The binder covered a mixed surface on the Ran guanine nucleotide release factor of Dictyostelium: exposed hydrophobic side chains on strands, loops and a short helical stretch, interspersed with acidic and basic groups.

Target sequence: MTSNFVKRPLYGGAIEISIPERFRDITQFRQVPDHQEVFVDEKSDQSFIVELNEKQSVVDDQAILFHYENLTEELELPKEKSVVLNQRKLTNDELPNFPNNPKYILLAQQKVAKFKESAENTVNLYMLLVRLEKQNTDILIILNDTIEISPASSSKNAQTQTNQSEVEALFLNSIKSFKINDYSLFQNN

Starting minibinder, 66 residues: MLFLDTLNLEEFKEYLEFVSELLSDYKAIKEGGLTWIFYFSRKTGYIAVLAIYNEKKGTYKVWVAR

All structures and binding outcomes here were computed, and none was measured. In the starting model, the binder's first strand lay by the target's Val112, Asn121 and Thr146, its helix met Phe115, and its other strands covered Ile26, Phe29, Val40 and the acidic Glu42 and Asp45. Each round was compared with the parent, the best design up to then.

In round 1, T35A+K61I was likely a large setback, with no dependable bound model. The binder's Thr35 had hydrogen-bonded to the target's Arg24, while Lys61 had bonded to the backbone of Glu42 and formed a salt bridge with Asp45. Neither replacement has a polar side chain to do that work, though either could have been responsible.

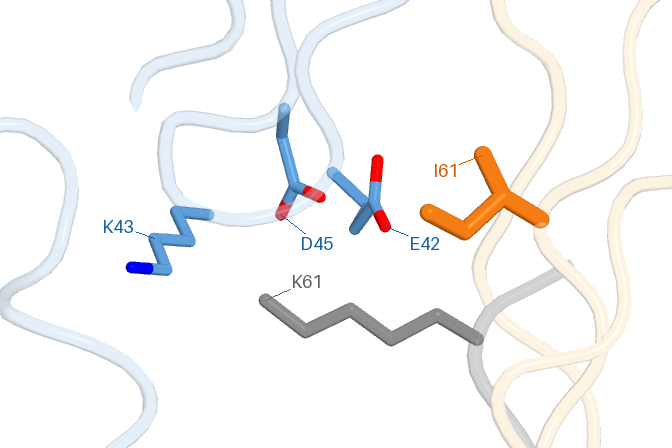
K61I near the target's Glu42, Lys43 and Asp45, with the old side chain gray, the new one orange and target residues blue. Throughout, dashed lines are the polar contacts of just the one model drawn; the text follows the consensus of the predictions, so the two can differ.

Owing to L2K+F3H, the predicted complex weakened sharply in round 2, and the binder could not be placed reliably. Its Leu2 had rested against the target's Val112, Val123 and Asn144, and Phe3 against Asp45 and Thr146. Putting a charge between valines was plausibly costly.

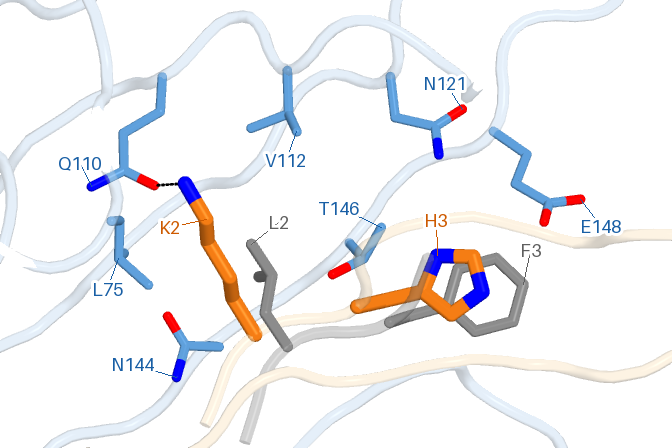
L2K+F3H with the target's Val112, Asn144 and Thr146.

Swapped into the parent in round 3, L7S+E11Q severely impaired predicted binding, leaving the docking uncertain. The binder's Leu7 had touched the target's Phe115, and Glu11 its Lys116. Serine offers an aromatic ring little surface, and glutamine gives up a complementary charge.

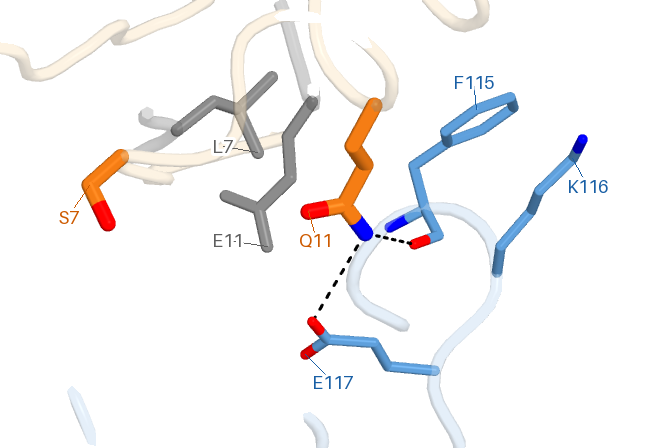
L7S+E11Q beside the target's Phe115 and Lys116.

What L7M+K61E did in round 4 was greatly weaken modelled binding, again without a trustworthy arrangement. Methionine kept binder position 7 hydrophobic, but glutamate replaced the lysine facing the target's Glu42 and Asp45, so repulsion was a reasonable suspect.

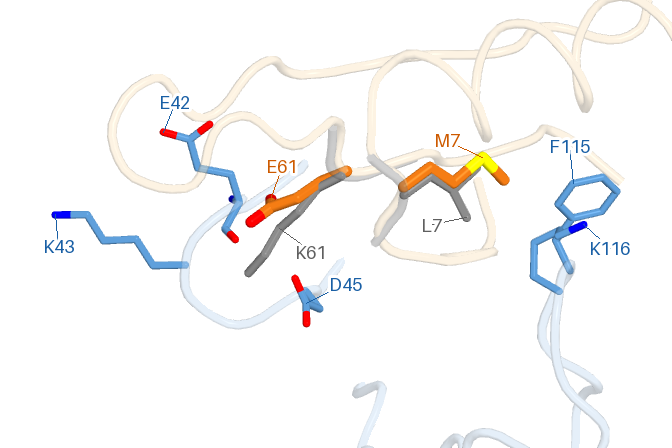
L7M+K61E laid onto the parent's pose, near the target's Glu42, Asp45 and Phe115.

With Y15F+K27E+I29K introduced in round 5, predicted binding stayed about the same. The binder's Phe15 met the target's Phe115 as tyrosine had, suggesting that the hydroxyl was dispensable. Position 27 made no lasting contact either way, and Lys29 gave up isoleucine's contact with the target's Phe29 at no evident cost. The starting design remained the parent.

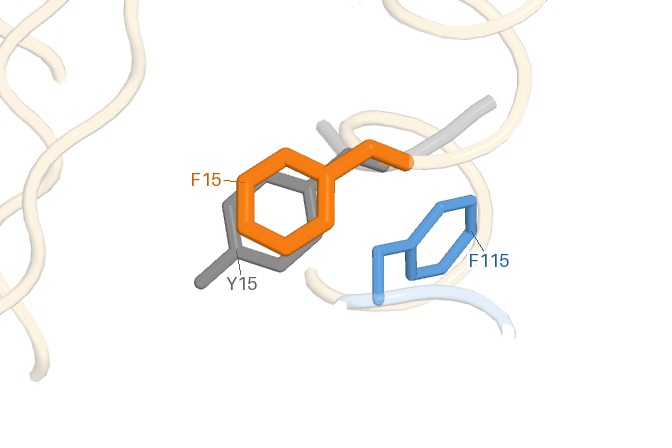
Y15F next to the target's Phe115.

Round 6, L2I+K61N, came out far better than the parent in the prediction. The binder's Ile2 kept only the target's Val123 of leucine's partners, and Asn61 merely grazed Glu42 and Asp45. Those losses do not explain a gain, but contacts shifted elsewhere: the binder's Glu31 and Trp36 engaged the target's Arg24, and Phe38 reached Ile26, while Thr35 left Arg24 and Glu31 and Ile37 left Phe29. This rearrangement may have mattered, and it showed that a salt bridge at position 61 was not essential. Both changes were carried forward.

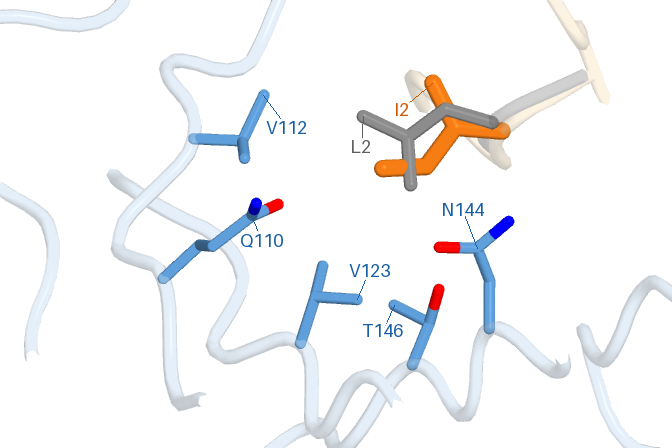
L2I among the target's Val112, Val123 and Asn144.

In round 7, L4Q+K27E was likely a major step backward. The binder's Gln4 kept the backbone hydrogen bond to the target's Asn121 but lost leucine's packing against Lys114 and Phe115. Binder residues Ile2 and Leu7 also lost hydrophobic contacts, despite a new salt bridge from Arg66 to the target's Glu76. Lys27 had only brushed the target, and K27E had been tolerated in round 5, so suspicion fell mainly on the polar glutamine.

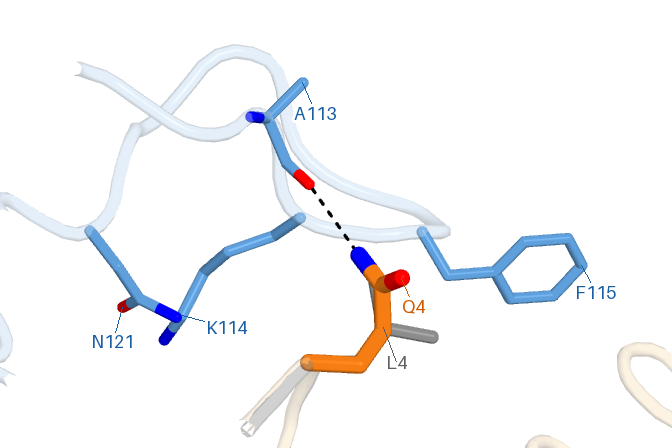
L4Q with the target's Lys114, Phe115 and Asn121.

M1W+Y15F+R66S left the modelled complex much weaker in round 8, with no convincing placement. The binder's Met1 had lain against the target's Ile26 and bonded through its backbone to Ser47, while Arg66 had paired with Glu51 and touched Leu71 and Leu75. Since Y15F had been tolerated, the bulky tryptophan or the short serine seemed likelier causes.

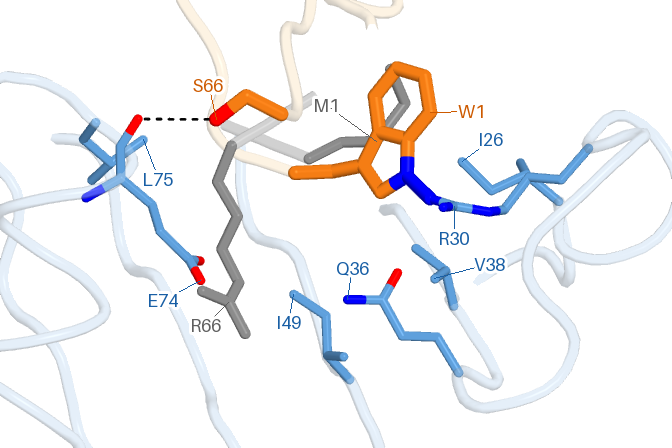
M1W+R66S with the target's Ile26, Val38 and Leu75.

Placed in the parent in round 9, F3M+F18E+N61K boosted predicted binding. The binder's flexible Met3 kept phenylalanine's contacts with the target's Asp45 and Thr146 and added Glu148, while Glu18 still touched Phe115. The restored Lys61 bonded to the backbone of Glu42 and formed salt bridges with both Glu42 and Asp45, a good match for that acidic patch. The binder's Ile2 traded Val123 for Val112 and Asn144, Trp36 gained Ile26, and Leu4 left Phe115. No single change could take the credit, and all three passed into the new parent.

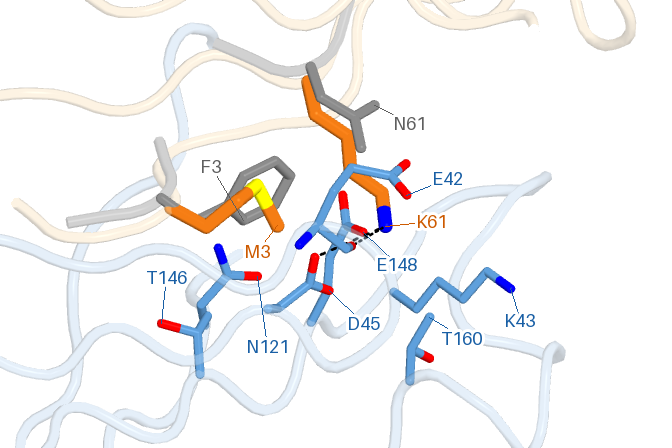
F3M+N61K with the target's Glu42, Asp45, Thr146 and Glu148.

In round 10, L4I+E31S left computed binding essentially as it was. The binder's Ile4 preserved the backbone bond to the target's Asn121, and Met3 gained one to Thr146. Ser31 lost glutamate's salt bridge to Arg24, which was apparently expendable or compensated. The parent was kept.

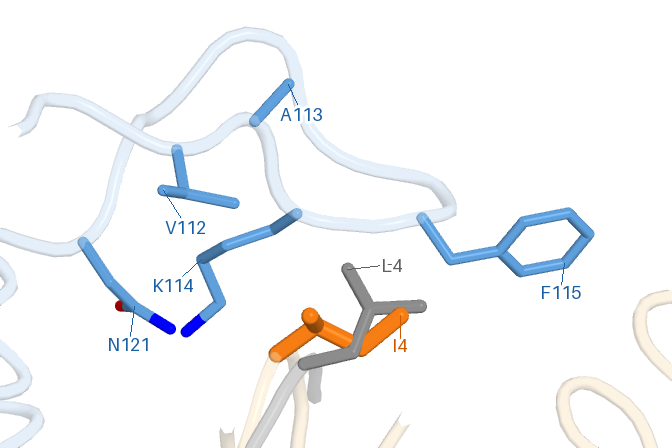
L4I near the target's Val112, Phe115 and Asn121.

When L4P+E11R+N54P was introduced in round 11, predicted binding fell steeply and no reliable complex emerged. The binder's Glu11 and Asn54 had only skimmed the target, but Leu4 had made the backbone bond to Asn121. Proline lacks a backbone NH and fits strands poorly, so either proline might have distorted the binder.

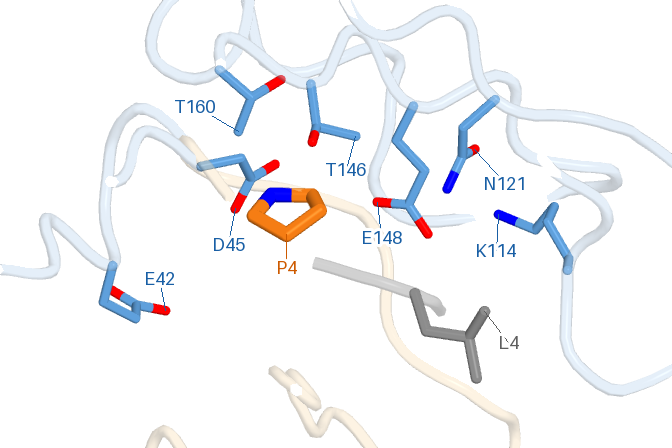
L4P laid onto the parent's pose, near the target's Lys114, Asn121 and Thr146.

Round 12, L4R+E18K+E31R, was computed to be far worse than the parent. The binder's Arg4 kept the bond to the target's Asn121 and Lys18 stayed on Phe115, but Arg31 lost the salt bridge to Arg24. Binder residues Trp36, Phe38 and Tyr46 also shed contacts. All three changes added positive charge near the target's Lys114, Lys116 or Arg24, making repulsion a plausible explanation.

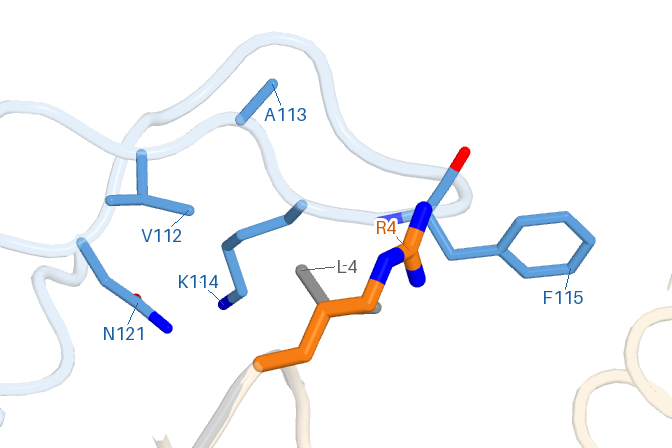
L4R beside the target's Lys114, Phe115 and Asn121.

In round 13, Y15F+Y46V was likely a wash. The binder's Phe15 again stayed on the target's Phe115. Tyr46 had covered the target's Val32, Pro33 and Asp34 and bonded to the backbone of Pro33, whereas valine reached only Asp34. That loop contact seemed to contribute little, and neither change was kept.

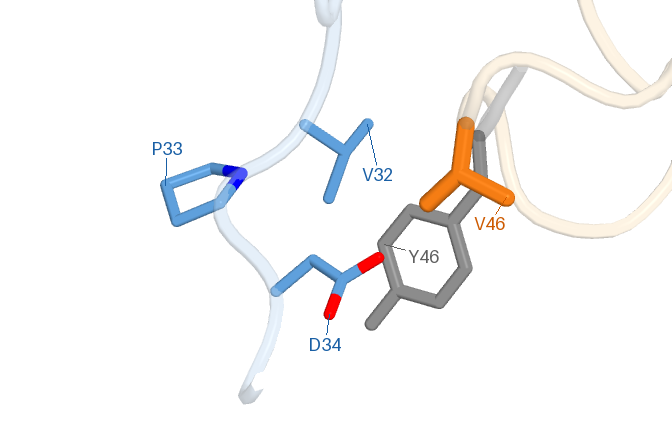
Y46V by the target's Val32, Pro33 and Asp34.

With I29K+F38Y in round 14, the predicted complex held much as before. The binder's Lys29 touched the target's Phe29 as isoleucine had, presumably through its hydrocarbon stem. Tyr38 kept an aromatic ring against Ile26 and Phe29, and the binder's Leu50 gained Ile26. The parent stayed in place.

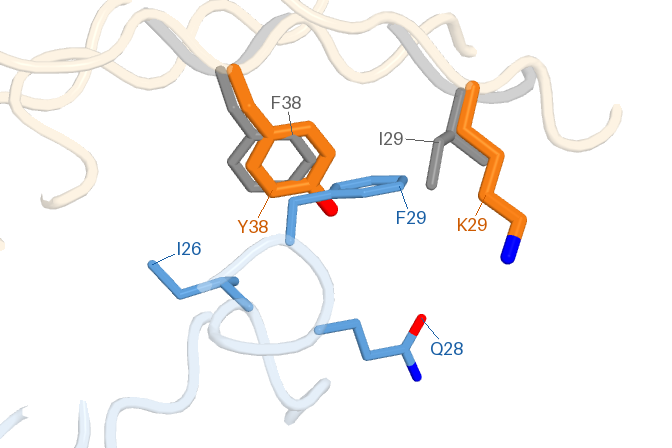
I29K+F38Y against the target's Ile26 and Phe29.

Swapped into the parent in round 15, M3F+W36F+W63F impaired predicted binding. The binder's Phe3 matched methionine's contacts, but Phe36 kept only the target's Arg24, losing Ile26 and Val40, and Phe63 kept Val40 and Asp45 while losing Asp41 and Gln46. The binder's first strand shifted contacts, and Lys61 lost its salt bridge to Glu42. The smaller rings probably covered this surface less well, although reversing F3M could also have contributed.

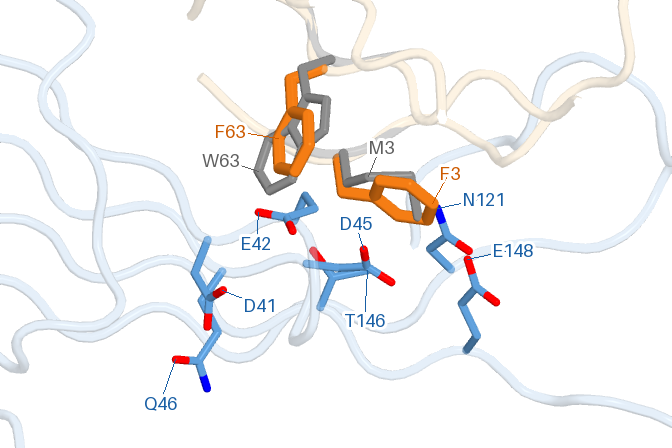
M3F+W63F with the target's Asp41, Asp45, Gln46 and Thr146.

The best design overall came from round 9. It carried L2I+F3M+F18E, with position 61 back to lysine, and was predicted to bind far better than the start, through a confidently modelled interface.

Final sequence: MIMLDTLNLEEFKEYLEEVSELLSDYKAIKEGGLTWIFYFSRKTGYIAVLAIYNEKKGTYKVWVAR

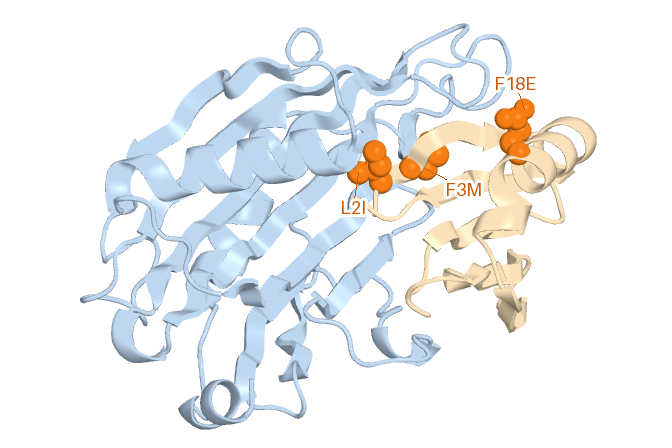
The whole final complex, with the target pale blue, the binder pale orange and side chains that differ from the start as orange spheres.

For this target, the predictions favored a hydrophobic first strand in the binder: Met1 by the target's Ile26, Ile2 by Val112, Met3 by Thr146, and leucine or isoleucine at position 4, with its backbone bonded to Asn121. The target's Phe115 was covered by the binder's Leu7 and either aromatic ring tried at position 15. Across the sheet, the models favored tryptophans at binder positions 36 and 63 around the target's Val40, an aromatic at 38 over Ile26 and Phe29, and lysine at 61 facing Glu42 and Asp45, although asparagine was also workable there. Binder positions 29 and 46 appeared more forgiving.

The predictions disfavored combinations that put polar side chains at binder positions 2, 4 or 7, prolines in strands, glutamate or isoleucine at 61, or extra positive charge near the target's basic residues. Because every round combined changes, these preferences remained inferences about individual positions.